# Substitutions in a minibinder against the methyltransferase RsmD

Target, the 16S rRNA (guanine(966)-N(2))-methyltransferase RsmD from Bacillota: MRIVGGIHRGRKIKSPRGRTTRPTPDMVREALFNILNQKVVQCRFLDIFAGTGAVGLEALSRGADFAAFIEQDHVACKVIFENLKNLNLLSKAEVLCYDAMESMKKLEKKDESFDIIFLDPPYYKNEINPCLEYLRYSRILKPESVIVIQHAWDISLEYDGFVYIKQKKYGKTILSFLIKEEKS

Starting minibinder, 71 residues: NDEELREAVEEARKLAMQLELAEDDKERQSLIKQLRKARKKHKDNPAFLARFGALVARVSENLGIDLSFLQ

In silico complex, binder last:
């Protein structure tokens, strides 16, 4: 797979040999960043369930100031680190090689916050709801933060404390864009 | 009342965020029309107008377009 846009456009991204990773297709990744557009520039980007890190790497290529990558699979986590190193992006990134909940707790303990949060969990784990519940009460989110969820076309998302601002369908894949409801 | 103000500002905030993510002119113009309607509905509420103005200014800066006609 390749970086689609930005200063690293066309650079090849390594994938773990002999392992099944579910990377965001190049077409869906391109569409995502065309929608996000200027919001990526100088943003802090959080890639939850990062896999190969294709989405977070794309954000960095398109002008994000910082990207955090959460991936619990050890082999995939090493591949993310290698991709960052090969692209000379290590200084703009943090890789957390723990499950999503543990990783988010570590980020919050360091007082890190993010402008764009991307979630693409594996089908069988059904981890979207626990992540949203954590984020709802976490300082990881800013008032203007956008959460993007990549999910199957046959899954409906309705979550307390969040509202949809956009949904786009690409075959059997949907990108849902959410913001946290503002409370007094 | 405070609850009515919060609901009006939240609706305007949602529209502003949607405008920042608009993909084409048709979507953009539809959202601008809805923002104009929200402003007209609350034109006599100074607290709303202050929050609305801040939202529009942010969107204008982020998109690099002039939205001053929404005031």
């Amino acid at each position: 797979m390749r970086i689609v846009g930005g200063i690293h456009r066309g650079r090849k991204i390594k994938s773990p040999r002999g392992r099944t990773t579910r990377p965001t297709p190049d077409m869906v990744r391109e569409a995502l960043f065309n929608i996000l557009n200027q919001k990526v520039v100088q943003c802090r980007f959080l890639d939850i369930f990062a896999g190969t890190g294709a989405v977070g790497l794309e954000a960095l290529s398109r002008g994000a100031d910082f990207a955090a990558f959460i991936e619990q699979d050890h082999v995939a986590c090493k591949v993310i680190f290698e991709n960052l190193k090969n692209l000379n992006l290590l200084s703009k990134a943090e890789v957390l090689c723990y499950d999503a909940m543990e990783s988010m707790k570590k980020l919050e303990k360091k007082d890190e916050s993010f402008d764009i949060i991307f979630l693409d969990p594996p089908y069988y784990k059904n981890e979207i709801n626990p992540c949203l519940e954590y984020l709802r009460y976490s300082r990881i989110l800013k008032p203007e933060s956008v959460i993007v969820i990549q999910h199957a076309w046959d899954i409906s998302l309705e979550y307390d404390g969040f509202v949809y601002i956009k949904q786009k369908k690409y075959g059997k894949t949907i990108l849902s864009f959410l913001i946290k409801e503002e409370k007094s | 009342n405070d609850e009515e103000l919060r609901e009006a500002v939240e609706e305007a905030r949602k529209l502003a965020m949607q405008l920042e993510l608009a993909e084409d002119d048709k979507e953009r113009q539809s959202l601008i029309k809805q923002l104009r309607k929200a402003r007209k509905k609350h034109k006599d509420n100074p607290a709303f107008l202050a929050r609305f103005g801040a939202l529009v200014a942010r969107v204008s800066e982020n998109l690099g377009i002039d939205l001053s006609f929404l005031q």

The site on the target combined a helix (Ile35, Leu36, Gln38, Lys39), neighboring strands (Val146, Val163 to Lys166, Lys168, Phe177, Ile179, Lys180) and loops (Pro143, Glu144, Glu181 to Ser184). It offered hydrophobic side chains interspersed with lysines and glutamates. The starting binder lay against it mainly through helix 1.

Whether a change strengthened or weakened binding was predicted by computation, as were the structures, and none of it was confirmed by measurement. Each mutant was made from and compared with the reference, the best design up to that point.

## Glu20 to Arg and Leu21 to Ala

In binder helix 1, Glu20 formed a salt bridge with target Lys39. Binder Leu21 rested against target Ile35, Ile165, Lys166 and Phe177, and its backbone hydrogen-bonded to Lys166. The pair of changes was predicted to impair binding severely and was dropped. The mutant could not be placed reliably on the target. Alanine probably left hydrophobic surface uncovered, and arginine may have repelled Lys39, but the effects were not separated.

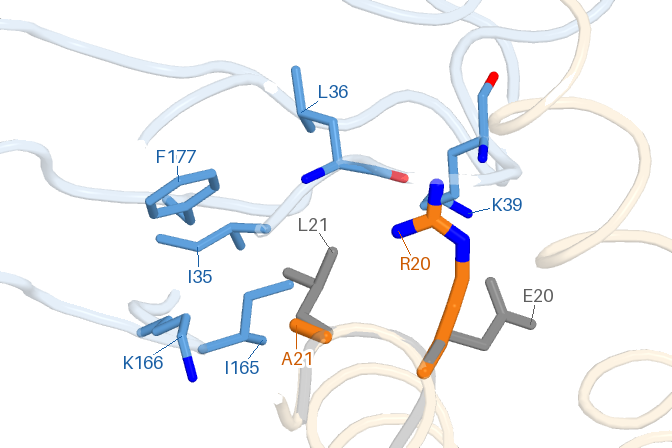
Leu21 to Ala and Glu20 to Arg are overlaid on the reference pose, with old side chains gray, new ones orange, and target residues including Ile35, Lys39 and Phe177 blue. Dashes in these pictures mark polar contacts in a single prediction; the description keeps to bonds found in a majority of the models.

## Arg51 to Tyr and Arg58 to Leu

From binder helix 3, Arg51 paired with target Glu182, while Arg58 lay against target Glu144. Replacing both was computed to be highly unfavorable, so the starting design remained the reference. No dependable bound arrangement emerged. Removing positive charge beside the target's acidic loops was a plausible cause.

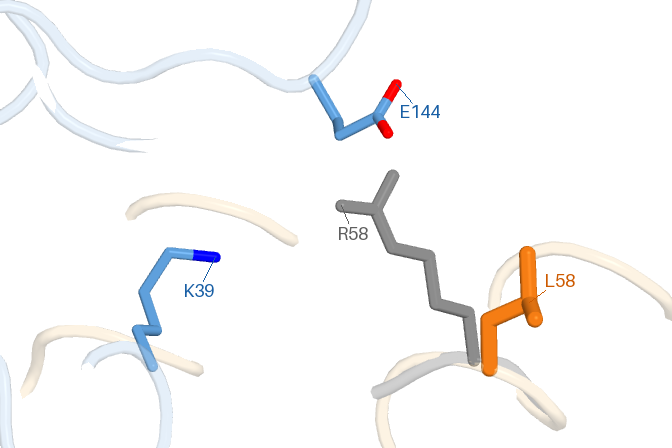
Arg58 to Leu is overlaid on the reference pose beside target Lys39 and Glu144.

## Lys33 to Glu and Ser60 to Ala

Neither Lys33 in binder helix 2 nor Ser60 in helix 3 had a lasting contact with the target. The changes were predicted to be neutral and were not kept. The new residues also stayed out of the interface, which probably explained why even a charge reversal mattered little.

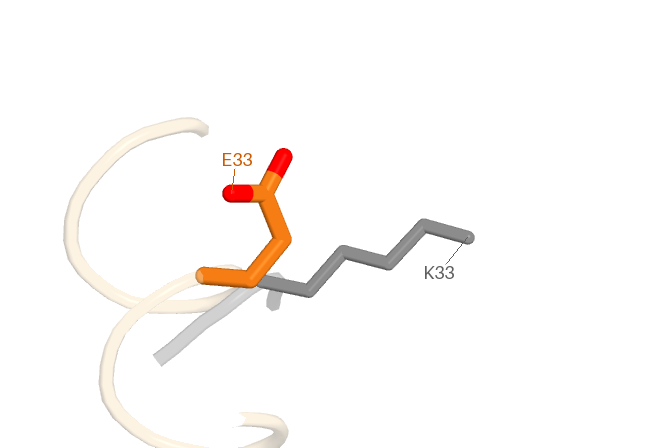
Lys33 to Glu is shown, with no target residue near enough to draw.

## Glu20 to Ile and Asn62 to Gln

Binder Glu20 had its salt bridge to target Lys39, and Asn62 in helix 3 only grazed target Gln38. This mutant was predicted to bind more tightly and became the reference. Both new side chains packed against Lys39, and Gln62 hydrogen-bonded to the backbone of Gln38, although binder Arg13 lost its salt bridge to target Glu182. Isoleucine may have suited the hydrocarbon stem of the lysine, while the longer amide could reach the target backbone. Neither change could be credited alone.

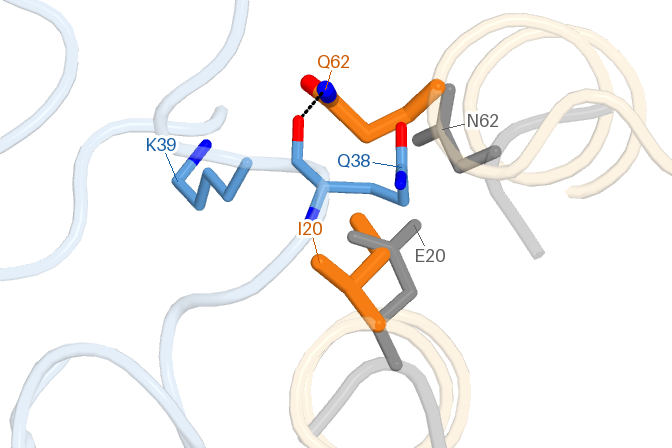
Glu20 to Ile and Asn62 to Gln appear with target Gln38 and Lys39.

## Arg13 to Lys, Lys14 to Tyr and Glu27 to Ile

Binder Arg13 hydrogen-bonded to the target backbone at Pro143 and Lys180, and its neighbor Lys14 brushed target Ile165 and Ile179. In helix 2, Glu27 formed a salt bridge with target Lys166. The combination was predicted to be very damaging and was discarded. It gave no convincing complex. Lysine may have failed to reproduce arginine's spread of hydrogen bonds, though the bulky tyrosine or the missing salt bridge could also have been responsible.

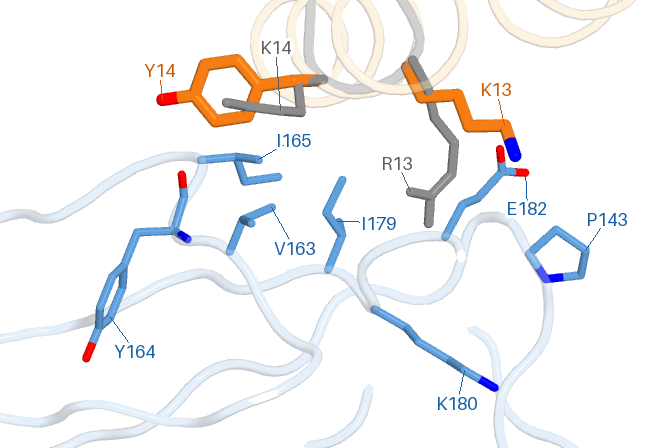
Arg13 to Lys and Lys14 to Tyr are overlaid on the reference pose near target Pro143, Ile165, Ile179 and Lys180.

## Glu10 to Gln

Glu10 in binder helix 1 packed against target Glu182 and hydrogen-bonded to its backbone, bringing like charges close together. The change was predicted to improve binding and was carried forward. Gln10 kept those contacts and also touched target Val163 and Glu181. Binder Arg6 and Val9 settled against target Glu182, and Arg6 also against Lys183. The amide probably removed repulsion while preserving shape and hydrogen bonding.

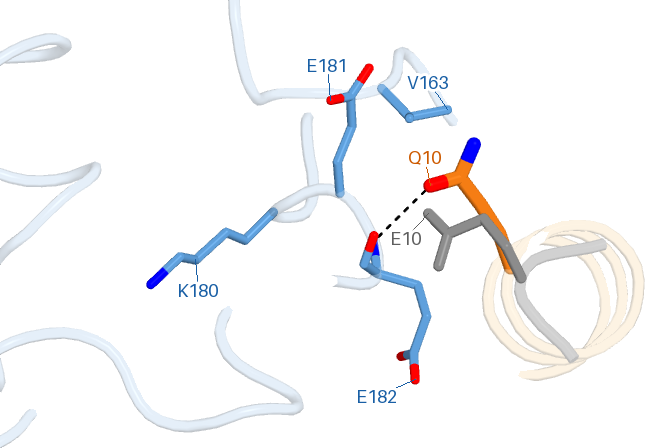
Glu10 to Gln is shown with target Val163, Lys180, Glu181 and Glu182.

## Ala50 to Glu

Ala50 in binder helix 3 made no persistent target contact. Glutamate was predicted to be tolerated but brought no gain, and the reference stood. It did not engage the target either, consistent with a position outside the interface.

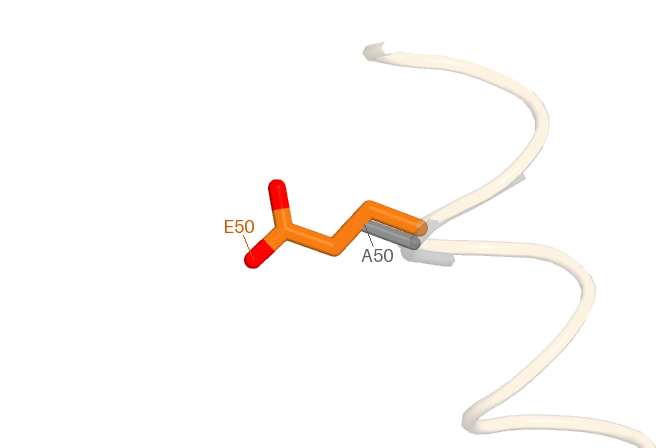
Ala50 to Glu is shown without target residues, none being within drawing range.

## Arg13 to Tyr

In this reference, binder Arg13 bonded to the backbone of target Pro143 and Lys180, lay against Ile179 and again paired with Glu182. With tyrosine there, the design was predicted to bind far more weakly, and arginine was retained. Tyr13 packed against Pro143 and Ile179 and kept the hydrogen bond to Pro143, but lacked the Lys180 bond and the salt bridge. Binder Met17 also lost contact with target Val146 and Ile165. A rigid, neutral ring apparently could not replace a charged group that donates hydrogen bonds in several directions.

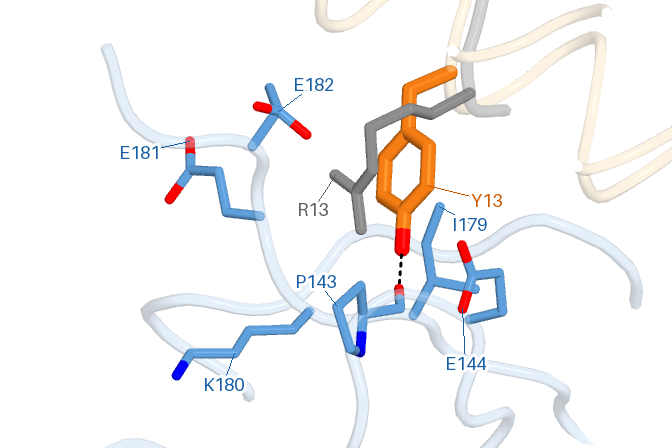
Arg13 to Tyr appears among target Pro143, Ile179, Lys180 and Glu182.

## Glu7 to Leu, Asp24 to Ser and Ala38 to Leu

Binder Glu7 in helix 1, Asp24 in the following loop and Ala38 in helix 2 all lacked stable target contacts. Together the changes were predicted to be beneficial, and all were carried forward. None of the new residues engaged the target. Elsewhere, packing was lost between binder Gln10, Met17 and Leu21 and target Glu182, Glu144 and Ile165, respectively. The contacts did not explain the gain.

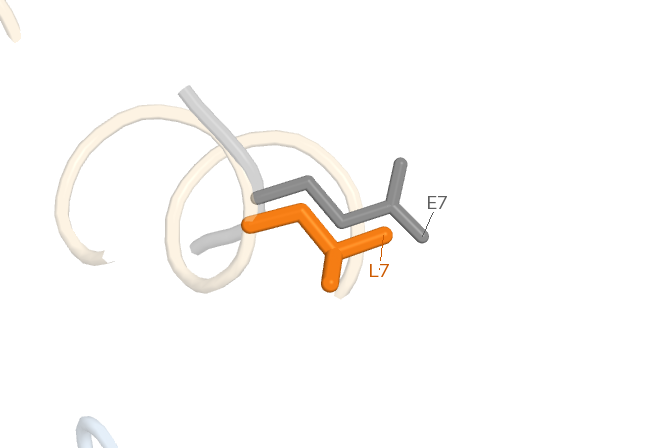
Glu7 to Leu is shown, with the target too distant to be drawn.

## Val9 to Ser, Met17 to Gln and Leu21 to Ile

Binder Val9 touched target Glu182, and Met17 spanned target Lys39, Val146, Ile165 and Ile179. Binder Leu21 sat against target Ile35, Leu36 and Phe177, with its backbone bonded to Lys166. The mutant was computed to be strongly unfavorable and was set aside.

Ser9 still touched Glu182. Gln17 hydrogen-bonded to Lys39 and contacted target Glu144 and Ile179, but left Val146 and Ile165. Ile21 traded Leu36 for packing on Ile165 and Lys166 and lost the backbone bond. A polar amide on a hydrophobic surface and altered branching at position 21 were both plausible liabilities.

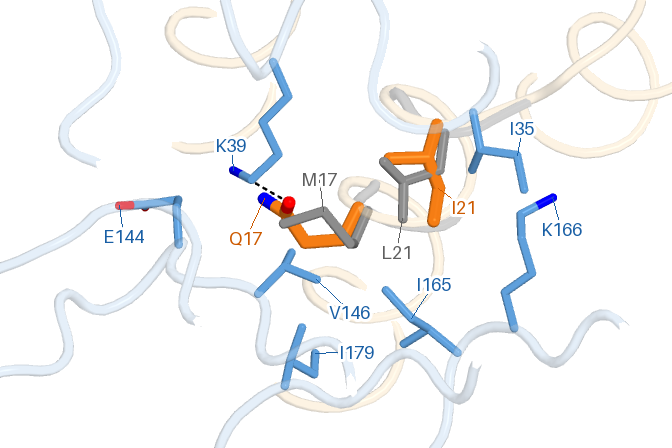
Leu21 to Ile and Met17 to Gln are shown with target Ile35, Lys39, Val146, Ile165 and Lys166.

## Asn1 to Gly

Asn1, at the binder's amino terminus, had no regular partner on the target. The change was predicted to be neutral and was not adopted. Glycine had no partner either, so this position probably contributed little.

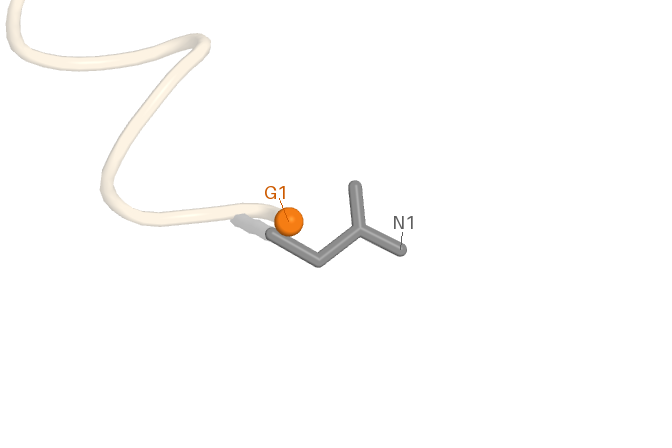
Asn1 to Gly is shown, with no target residue close enough to include.

## Leu21 to Tyr

Binder Leu21 occupied the patch formed by target Ile35, Leu36 and Phe177. Tyrosine was predicted to be highly deleterious, so leucine stayed. Tyr21 kept Ile35, Leu36 and the backbone bond to target Lys166, but left Phe177 and reached target Lys39, Val146 and Ile165. Meanwhile, binder Met17 lost Lys39 and Val146, and binder Lys14 lost Ile165. The larger, more polar side chain seemed to fit poorly and displace its neighbors.

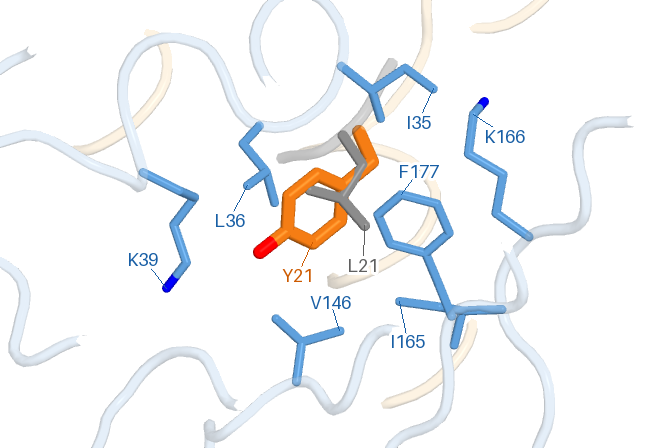
Leu21 to Tyr appears with target Ile35, Leu36, Lys39, Val146, Ile165 and Phe177.

## Gln10 to Arg, Gln18 to Ser and Ile20 to Ser

Binder Gln10 touched target Val163 and Glu181 and bonded to the Glu182 backbone. Binder Gln18 packed against target Ile165 and bonded to its backbone, while Ile20 covered target Lys39. This mutant was predicted to bind much more weakly and was not kept.

Arg10 formed a salt bridge with Glu181 but lost the backbone bond. Ser18 kept its hydrogen bond without the packing, and Ser20 scarcely reached Lys39. Binder Arg6 also came away from target Glu182 and Lys183. The new salt bridge probably could not offset these combined losses.

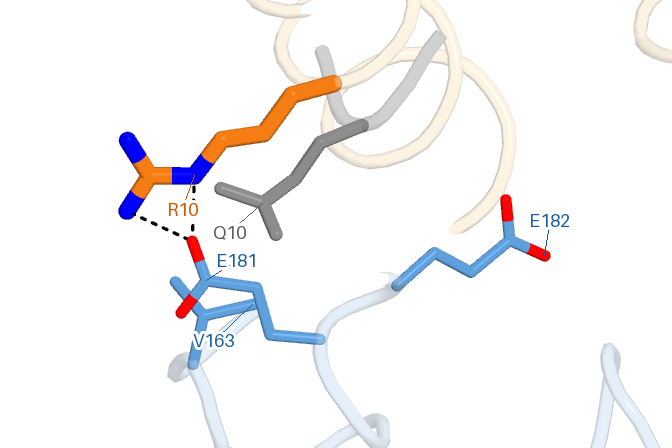
Gln10 to Arg is shown beside target Val163, Glu181 and Glu182.

## Arg51 to Val

Binder Arg51 formed a salt bridge with target Glu182. Valine was predicted to impair binding, leaving the reference unchanged. Val51 made no sustained target contact, although binder Gln10 regained its packing on Glu182. The lost charge pair was the likely cause, and may also have contributed to the earlier result with tyrosine here.

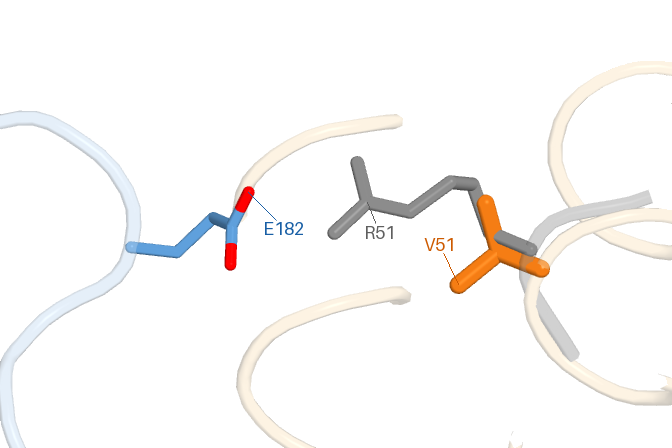
Arg51 to Val is shown with target Glu182.

## Val9 to Lys, Arg13 to Leu and Gln18 to Phe

Binder Val9 touched target Glu182, Arg13 engaged target Pro143, Ile179, Lys180 and Glu182, and Gln18 bonded to the backbone of target Ile165. The changes were predicted to be severely damaging and were dropped. Lys9 packed against Glu182, Leu13 against Ile179 and Glu182, and Phe18 against Ile165. However, the hydrogen bonds from positions 13 and 18 and the Arg13 salt bridge were gone. Packing apparently did not replace these polar links, even with a new salt bridge from binder Arg51 to target Glu144.

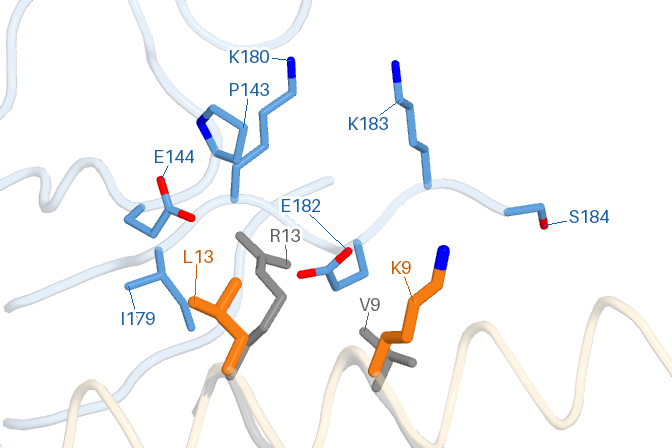
Arg13 to Leu and Val9 to Lys appear near target Pro143, Ile179, Lys180 and Glu182.

## Arg58 to Phe, Glu61 to Arg and Gln71 to Ile

Binder Arg58 now formed a salt bridge with target Glu144, whereas Glu61 in helix 3 and the terminal Gln71 had no consistent target contact. The set was predicted to be tolerated, without advantage, and was not adopted. Phe58 lay against Glu144, and the other new residues stayed out of the interface. Binder Leu21 regained target Ile165, while Met17 lost it and target Val146. The salt bridge at position 58 seemed dispensable, at least in this combination.

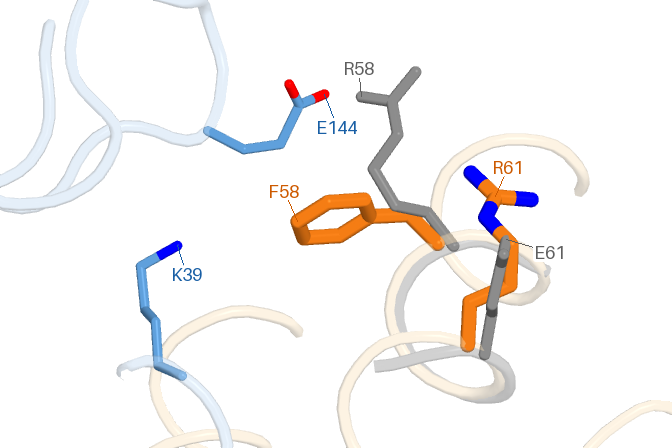
Arg58 to Phe and Glu61 to Arg are shown with target Lys39 and Glu144.

## The final design

The best design carried Glu7 to Leu, Glu10 to Gln, Glu20 to Ile, Asp24 to Ser, Ala38 to Leu and Asn62 to Gln. It was predicted to bind far more tightly than the starting design, and its interface was modelled with confidence.

Final sequence: NDEELRLAVQEARKLAMQLILAESDKERQSLIKQLRKLRKKHKDNPAFLARFGALVARVSEQLGIDLSFLQ

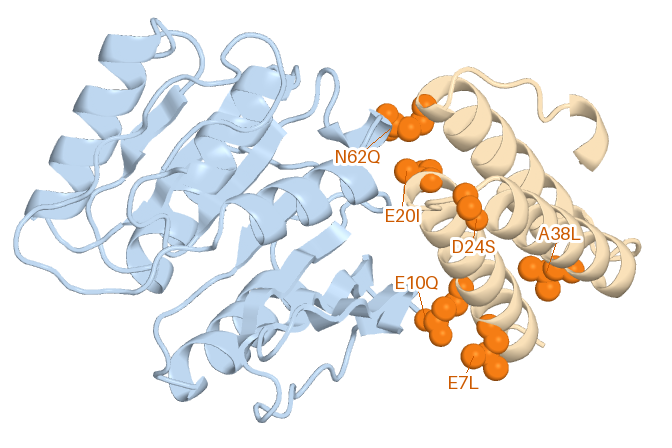
The whole final complex has the target in pale blue and the binder in pale orange, with side chains that differ from the start as orange spheres.

## What the target wanted from a binder

The predictions favored an interface carried by binder helix 1. Its hydrophobic center was Met17, over target Val146, Ile165 and Ile179, and Leu21, against target Ile35, Leu36 and Phe177. Binder Arg13 and Gln18 supplied hydrogen bonds to the target backbone. Near target Glu182, the preferred binder residues were arginine at 13 and 51 and neutral glutamine at 10, supported by Arg6 and Val9. Binder Ile20 and Gln62 were favored as a pair around target Gln38 and Lys39. Binder Glu23 and Glu27 complemented target Lys166, and Glu23 also Lys168, though neither was tested alone.

Single changes argued against tyrosine at binder positions 13 or 21, glutamate at 10 and valine at 51. Combined changes suggested, less directly, avoiding other replacements of Arg13 or Leu21, a polar residue at 17, and small side chains at 18 and 20. Positions outside the interface were predicted to be far more forgiving.